Interviewer: The target is a DUF4440 domain-containing protein from Euryarchaeota: MTLPGTPGPLATVLLAHEKARARAWKEKNTRALDVLLAPDFVEINALGRFSKKEVLKTLLPSLTLHEFIISDPRMVVASPDAAVLIYQCIEDITLKGQRIFGTFHVAAHYAKRENKWVLLVWQITPVSC

The starting nanobody, numbered sequentially rather than by an antibody scheme, is: EVQLVESGGGLVQPGGSLRLSCTTSTSLSNFYLMGWYRQAPGKQRELVASIYIIGLIKYADSMKGRFTISRDNARNTVFLEMNNLTTEDTAVYYCNARRLTSHGRVVEYWGQGTQVTVSS

In silico complex, binder last:
């Protein structure tokens, strides 16, 4: 596990991927998001469990991401080709006219495939008040 | 207080059809998910069909092709059209609704249920 403050090379790469993911959501950039996600990608959020296709074709057009601020990143390395980036975020979204704003925990599961890091599972859960 | 009221249940012969209605006391736009569940005697409650505010519809495999979920936002009503009914469809049918709080937590609501009985 890499400590905060001076992240290791892999943690820096995966944080950059998470920032790119958030930017793609803010811009509704389907192509950029597609490149970051594994073909077998799954997202788990308060609405449920969604495949890559459902994320790209249904969630992305239905949600507007206003802000996504990452803090307190930690990394768990499972193998040279598998790691989980865990962080807290402030998320501000609108879903069909309803604004949702709060603090959340994220677990972002990455794997290295064909010499590229891709996101396999992205899970977000509200922080307990 | 959110209320869900089911109607349209009853006695029907095998091969028949029924349309269940679930009327909510508030706008359907307040719920990210509405659905129908059922519970037969001696069995656990199971999903029948659900409809997401974002446009996704999901059916349990055993109901595929026979049941249709839909909604009428103007009447705050979700429907379940049930065709080609068999005795295995005999159950209490429940309406379910889920909303998100402004902080992303899920709140769930259930109706009281409506009996569907399929017998010759």
């Amino acid at each position: 596990m890499t400590l905060p403050g001076t992240p290791g090379p892999l943690a820096t790469v995966l944080l950059a991927h998470e920032k790119a993911r958030a930017r793609a959501w803010k811009e509704k950039n389907t192509r950029a998001l597609d490149v970051l996600l594994a073909p077998d990608f799954v997202e788990i959020n308060a609405l449920g469990r969604f495949s890559k296709k459902e994320v790209l074709k249904t969630l992305l057009p239905s949600l507007t991401l206003h802000e996504f601020i990452i803090s307190d990143p930690r990394m768990v390395v499972a193998s040279p080709d598998a790691a989980v980036l865990i962080y807290q975020c402030i998320e501000d979204i609108t879903l069909k006219g309803q604004r949702i704003f709060g603090t959340f925990h994220v677990a972002a599961h990455y794997a290295k495939r064909e010499n590229k890091w891709v996101l396999l599972v992205w899970q977000i859960t509200p922080v307990s008040c | 207080e959110v209320q869900l009221v089911e109607s349209g249940g009853g006695l029907v012969q095998p091969g028949g059809s029924l349309r269940l209605s679930c009327t909510t006391s508030t706008s359907l736009s307040n719920f990210y998910l509405m659905g129908w569940y059922r519970q037969a005697p001696g069995k656990q409650r199971e999903l029948v069909a659900s409809i997401y505010i974002i446009g996704l519809i999901k059916y349990a495999d055993s109901m595929k092709g026979r049941f249709t979920i839909s909604r009428d936002n103007a009447r705050n009503t979700v429907f379940l059209e049930m065709n080609n009914l068999t005795t295995e469809d005999t159950a209490v049918y429940y309406c379910n609704a889920r909303r998100l709080t402004s902080h992303g937590r899920v709140v769930e609501y259930w109706g009281q249920g409506t009996q569907v009985t399929v017998s010759s």

Designer: Nothing here is assayed; all structures and effects on binding are a model's predictions.

Interviewer: With L100W and V106K, does the binder become less sticky toward the target?

Designer: Yes, far less sticky, the model predicts. In the binder's CDR3 loop, L100 rests against target L47 and I100 and makes a backbone hydrogen bond to target Q98, while binder V106 grazes target A46. The variant has no reliable pose, so blaming tryptophan's bulk or lysine's charge is guesswork. The starting design remains the template for further mutations.

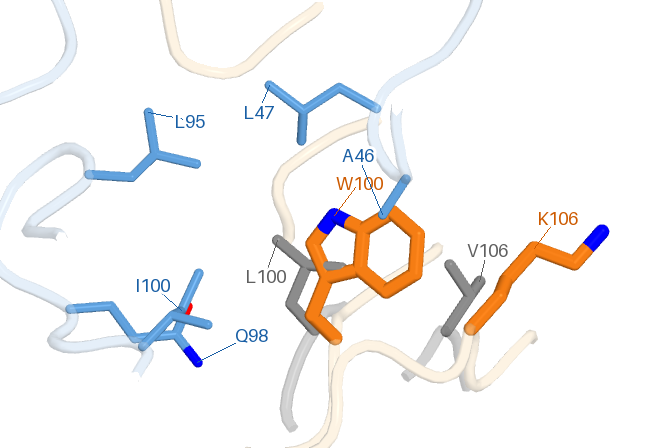
L100W and V106K overlaid on the template's pose near target A46, L47 and I100, with old side chains gray, new ones orange and target residues blue. Each close-up shows one of several predicted models, with close polar atoms joined by dashes; the discussion ignores those that don't recur across predictions.

Interviewer: Is Y32R with G104Y an upgrade?

Designer: No, more of a predicted sidegrade. In CDR1, arginine keeps tyrosine's contact with target L47 but trades a hydrogen bond to the target's A46 backbone for one to its Q98. In CDR3, where glycine made little contact, Y104 bonds to that backbone and lies against target A46, I100, F104 and P126. The extra contacts bring no clear gain, so the template stays.

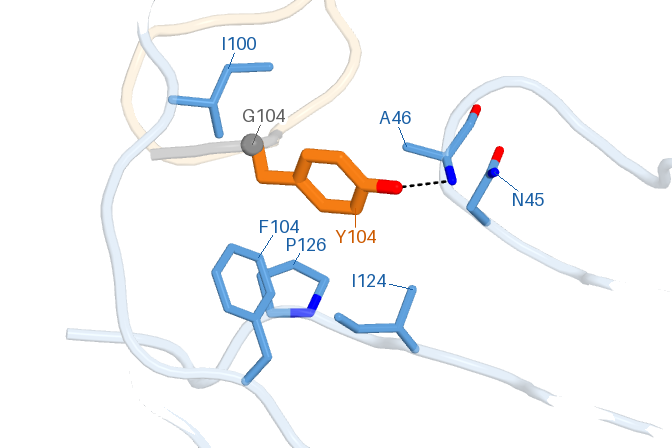
G104Y beside target A46, I100, F104 and P126.

Interviewer: Would swapping the template for the L56Y and L100I variant improve our hit?

Designer: No, a large setback is predicted. The template's L56, in CDR2, sits against target F50 and E54. Tyrosine adds bulk there, and isoleucine at binder position 100 branches closer to the backbone than leucine. Either might spoil the fit, but the model cannot place this variant with confidence.

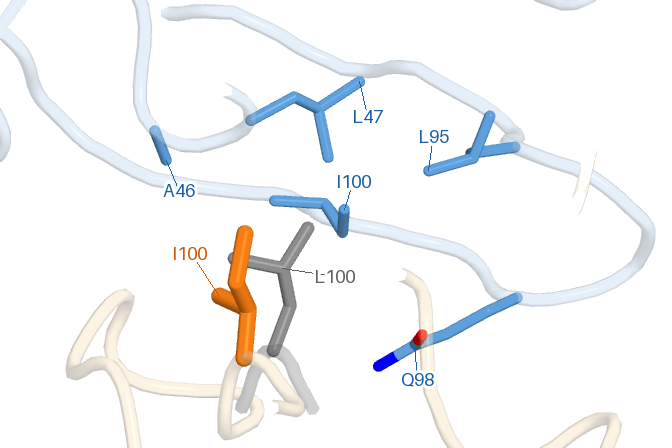
L100I overlaid on the template's pose near target L47, Q98 and I100.

Interviewer: Is it true, as my colleague thinks, that the K58R and S102P variant binds more poorly than the template?

Designer: No, it is predicted to bind far more strongly, and it becomes the template. In CDR2, lysine only brushed target R49 and E54. Arginine, with its broad charged tip, hydrogen-bonds to the backbone of the first and forms a salt bridge with the second. Proline keeps serine's backbone bond to target F101 and may stiffen CDR3, where binder R105 gains a bond to the target's V127 backbone. Neither mutation can take the credit alone.

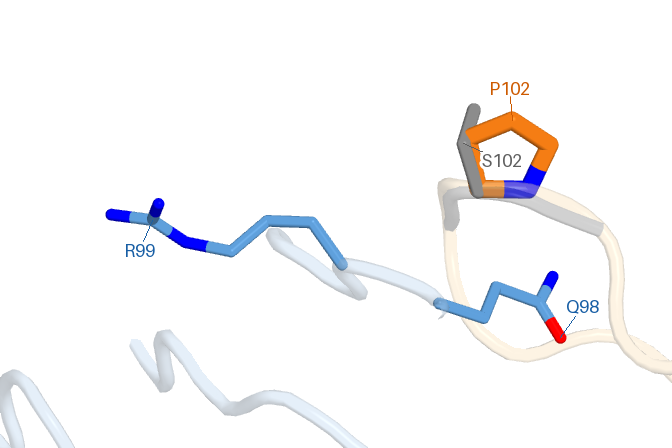
S102P beside target Q98 and R99.

Interviewer: Do R58W and R105Y make the binder less sticky?

Designer: Yes, much less sticky in the prediction, with no dependable pose. Both arginines donated hydrogen bonds to the target's backbone, and binder R58 also paired with target E54. Aromatic rings lack that positive charge and probably cannot reproduce the bonding geometry.

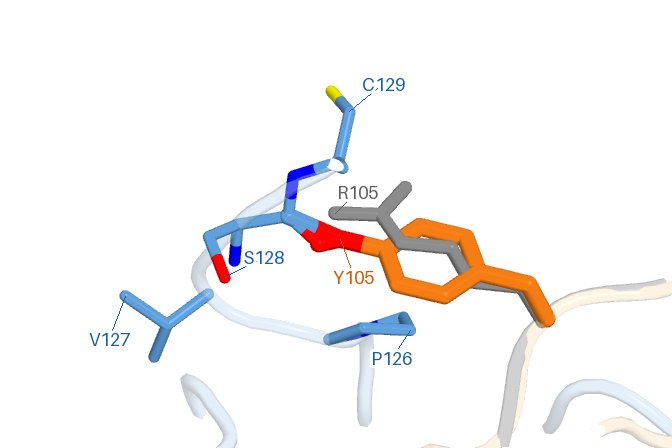
R105Y beside target P126, V127, S128 and C129.

Interviewer: Is I54G with R58P an upgrade?

Designer: No, a steep predicted downgrade. Binder I54, in CDR2, nestles against T58, L59 and S62 on a target helix, and glycine has no side chain to fill that space. Proline gives up the arginine's charge and may distort the binder's backbone. These are inferences, since the variant's placement is uncertain.

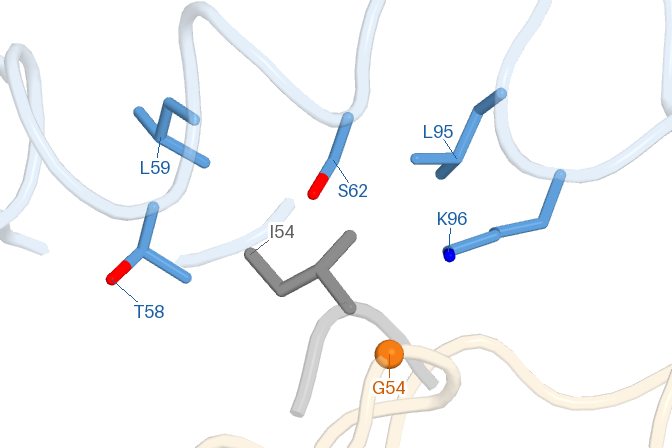
I54G overlaid on the template's pose near target T58, L59 and S62.

Interviewer: Would switching to R58I and R105W improve our hit?

Designer: No, the model expects a major setback. Isoleucine makes no lasting contact where arginine held target R49 and E54. Tryptophan lies along target P126, V127 and S128 but drops the backbone hydrogen bond, and binder L100 loses target L47. Added surface apparently fails to repay the lost interactions.

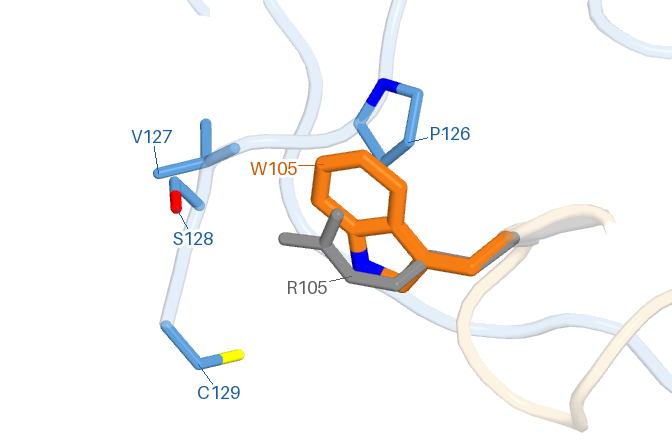
R105W beside target P126, V127 and S128.

Interviewer: My colleague thinks the L100K and G104Y variant binds more poorly. Does it?

Designer: Yes, far more poorly by prediction, and no trustworthy pose emerges. Lysine brings a charge to where leucine met the greasy target residues L47 and I100, while tyrosine replaces a glycine that hardly reached the target. Since G104Y was tolerated alongside Y32R, I suspect the lysine, though that was on an earlier template.

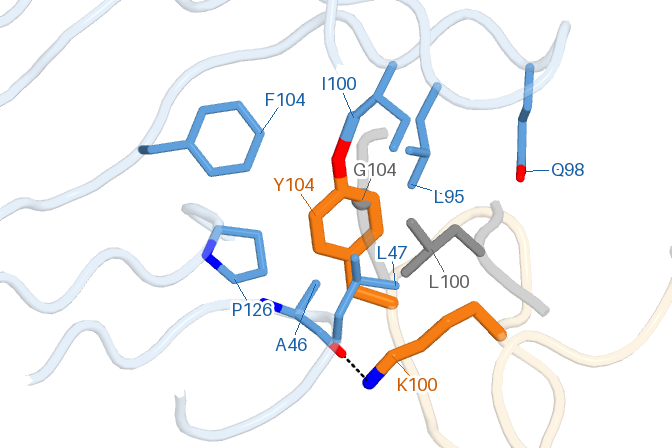
L100K and G104Y near target A46, L47, I100 and F104.

Interviewer: With I53L and L56E, does the binder become less sticky?

Designer: Yes, its computed stickiness falls sharply. In the template's CDR2, I53 leans on target K96, and L56 covers target F50, E54 and T58. Glutamate could be repelled by the target's acidic E54, but without a credible pose I cannot separate that from the subtler shape change of I53L.

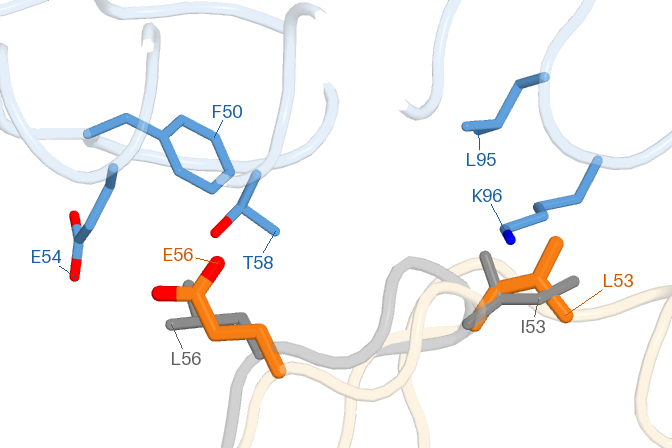
L56E and I53L overlaid on the template's pose near target F50, E54, T58 and K96.

Interviewer: Is I53Y with P102L an upgrade?

Designer: No, a predicted downgrade. Tyrosine still meets target K96, and leucine keeps the backbone bond to target F101. The losses lie elsewhere: binder I54 leaves target L59, and binder R105 loses its bond to target V127. Both loops may shift a little.

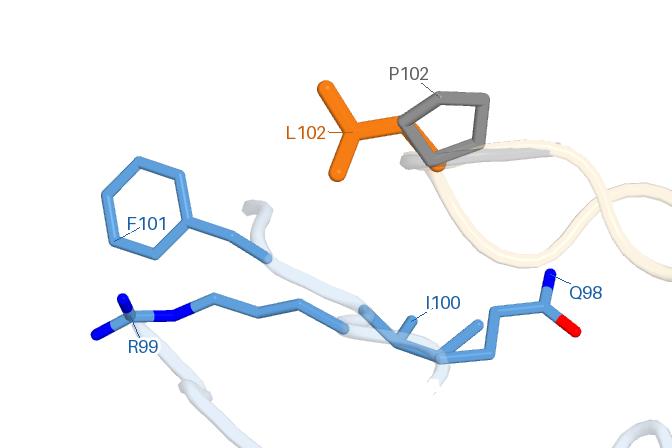
P102L beside target Q98, R99, I100 and F101.

Interviewer: Would adopting Y52V and I54R improve our hit?

Designer: No, it is a severe setback in the model. The template's Y52, in CDR2, touches target L47 and F50 and hydrogen-bonds to the former's backbone. Valine is probably too short to do likewise, and arginine puts a long, charged chain where isoleucine fitted the target helix. The pose is too uncertain to tell which matters more.

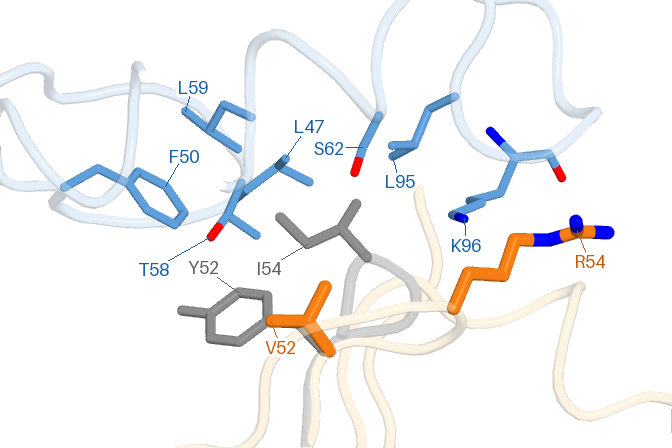
I54R and Y52V overlaid on the template's pose near target L47, F50, T58 and L59.

Interviewer: Is my colleague correct that L56D with L100H binds more poorly?

Designer: Yes, predicted binding is far weaker, with no convincing pose. Two leucines give way to polar residues: aspartate near target F50 and E54, and histidine near target L47 and I100. Lost hydrophobic contact and charge repulsion are both plausible causes.

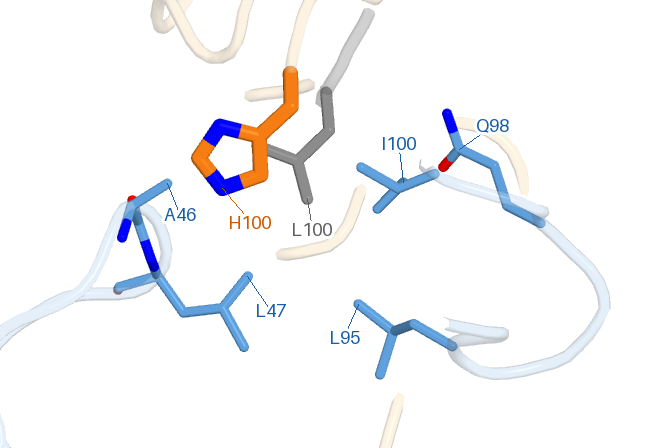
L100H overlaid on the template's pose near target L47, L95 and I100.

Interviewer: Do Y32N and H103R leave the binder less sticky?

Designer: No, it is predicted to be stickier, and this variant becomes the template. Asparagine keeps contact with target L47, and its amide bonds to target Q98, replacing tyrosine's bond to the target's A46 backbone. In CDR3, arginine gives up histidine's bond to the target's F101 backbone and only skims that region. Binder I54 also picks up target L95. These exchanges do not clearly explain the gain.

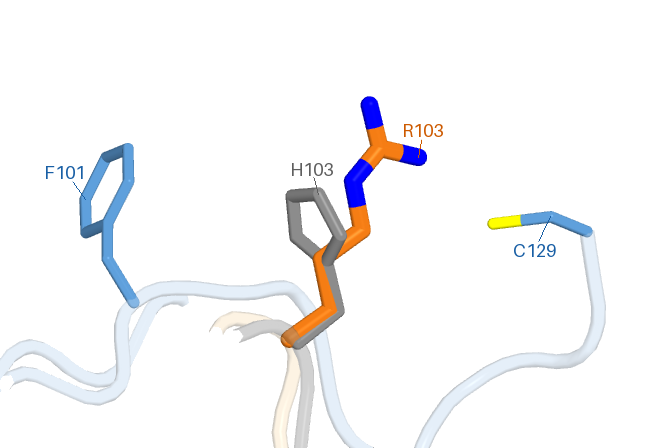
H103R beside target F101 and C129.

Interviewer: Is F31I with L33I an upgrade?

Designer: Yes, a predicted upgrade, and both CDR1 mutations join the template. Binder I33 settles against target L47, which leucine only grazed, and I31 just reaches target Q98, where phenylalanine had no stable contact. Binder S29 gains a backbone bond to target Q98 as binder L100 loses its own. Binder I54 exchanges target L95 for F50, and binder Y52 loses its bond to target L47. The benefit may come from this wider resettling.

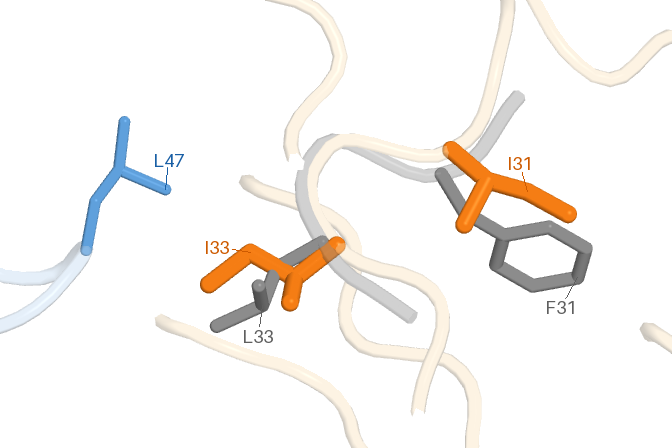
L33I and F31I with target L47.

Interviewer: Would swapping the template for the N30D and N32I variant improve our hit?

Designer: No, a setback is predicted. Binder position 30 scarcely meets target Q98 with either side chain. Isoleucine at 32 retains target L47 but cannot make asparagine's hydrogen bond to target Q98, which may contribute. Binder L100 also loses target L47, although binder I54 gains it.

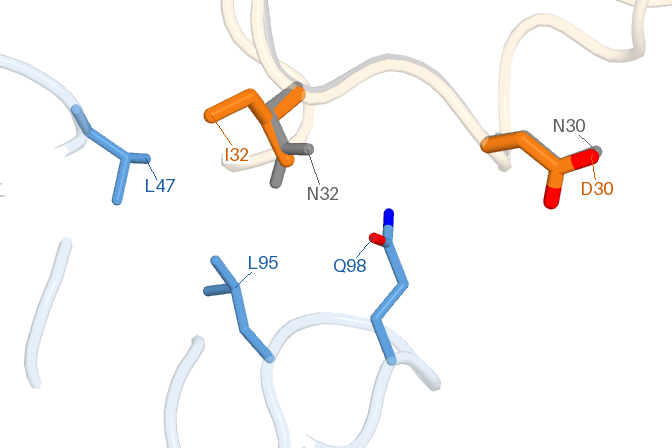
N32I and N30D near target L47, L95 and Q98.

Interviewer: Does S29H with G104L bind more poorly, as my colleague thinks?

Designer: Yes, the model has it binding far more poorly. Histidine loses serine's backbone bond to target Q98 and finds no steady replacement. Leucine presses on target A46, I100 and F104, which glycine merely brushed. Meanwhile binder L100 shifts from target I100 to A46, and binder R105 comes off target P126, so the new leucine may be displacing its neighbours.

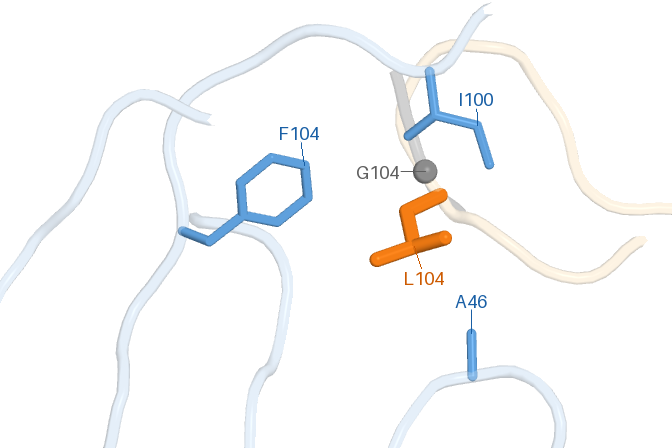
G104L beside target A46, I100 and F104.

Interviewer: With L100F and R105N, is the binder less sticky?

Designer: Yes, less sticky by prediction. Phenylalanine keeps target L47 and I100 and adds target A46 and L95, and binder I54 also reaches the latter. The shorter asparagine retains target P126 but loses arginine's contact with target S128 and its bond to target V127. That loss may outweigh the extra packing.

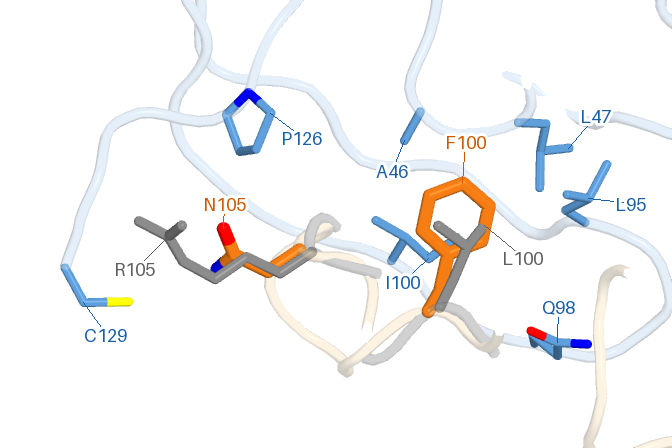
L100F and R105N near target L47, L95, I100 and P126.

Interviewer: Is R58T with L100I an upgrade?

Designer: No, a large predicted downgrade. Threonine loses arginine's links to target R49 and E54, and binder L56 also parts from target E54. The new isoleucine keeps target L47 and I100 and adds target A46, so the missing arginine seems the likelier cause, though L100I has now appeared in two much poorer variants.

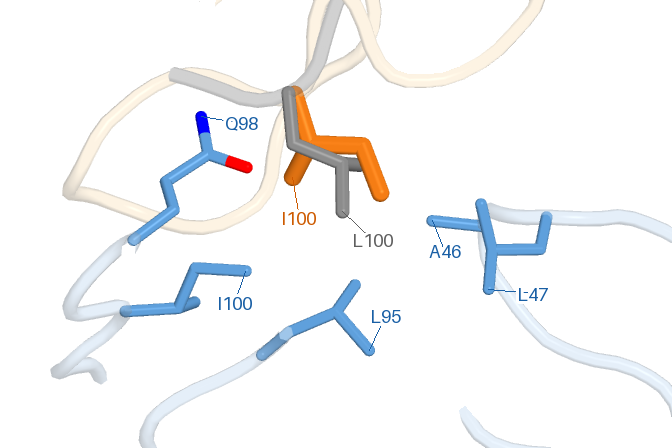
L100I beside target A46, L47 and I100.

Interviewer: Which design comes out best overall?

Designer: The one carrying F31I, Y32N, L33I, K58R, S102P and H103R. It is predicted to bind far better than the start, with a confidently modelled interface: EVQLVESGGGLVQPGGSLRLSCTTSTSLSNINIMGWYRQAPGKQRELVASIYIIGLIRYADSMKGRFTISRDNARNTVFLEMNNLTTEDTAVYYCNARRLTPRGRVVEYWGQGTQVTVSS

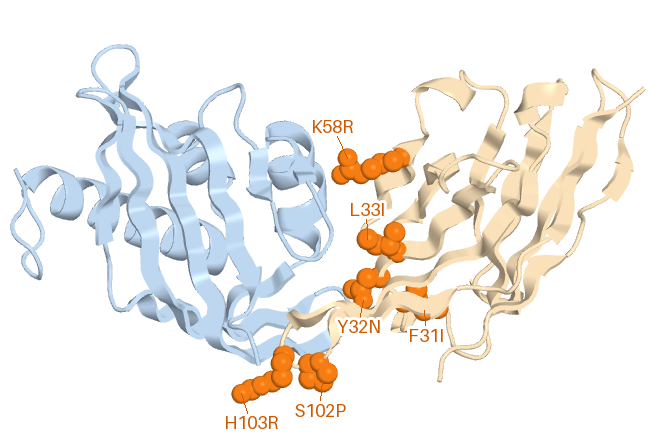
The final complex, with the target pale blue, the binder pale orange and side chains that differ from the start as orange spheres.

Interviewer: What does this target want from a binder?

Designer: In CDR2, the predictions favor arginine at 58 to bridge the target's R49 backbone and E54. Beside it they favor aromatic Y52 and aliphatic I53, I54 and L56, which together cover target F50, K96 and the helix from E54 to S62.

In CDR1, they favor a compact hydrogen-bonding residue, N32, and hydrophobic I33, both against target L47. Binder N32 and the S29 backbone hold target Q98.

In CDR3, they favor leucine at 100 against target L47 and I100, proline at 102 with its backbone bonded to target F101, and arginine at 105 reaching the target's V127 backbone. Binder V106 adds a small hydrophobic contact with target A46.

Variants fare worse in the model when they replace R58 or R105, or put charged or polar side chains at binder positions 54, 56 or 100. Bulk that merely adds contacts shows no predicted benefit. Because every mutation comes paired with another, each single-position preference remains an inference.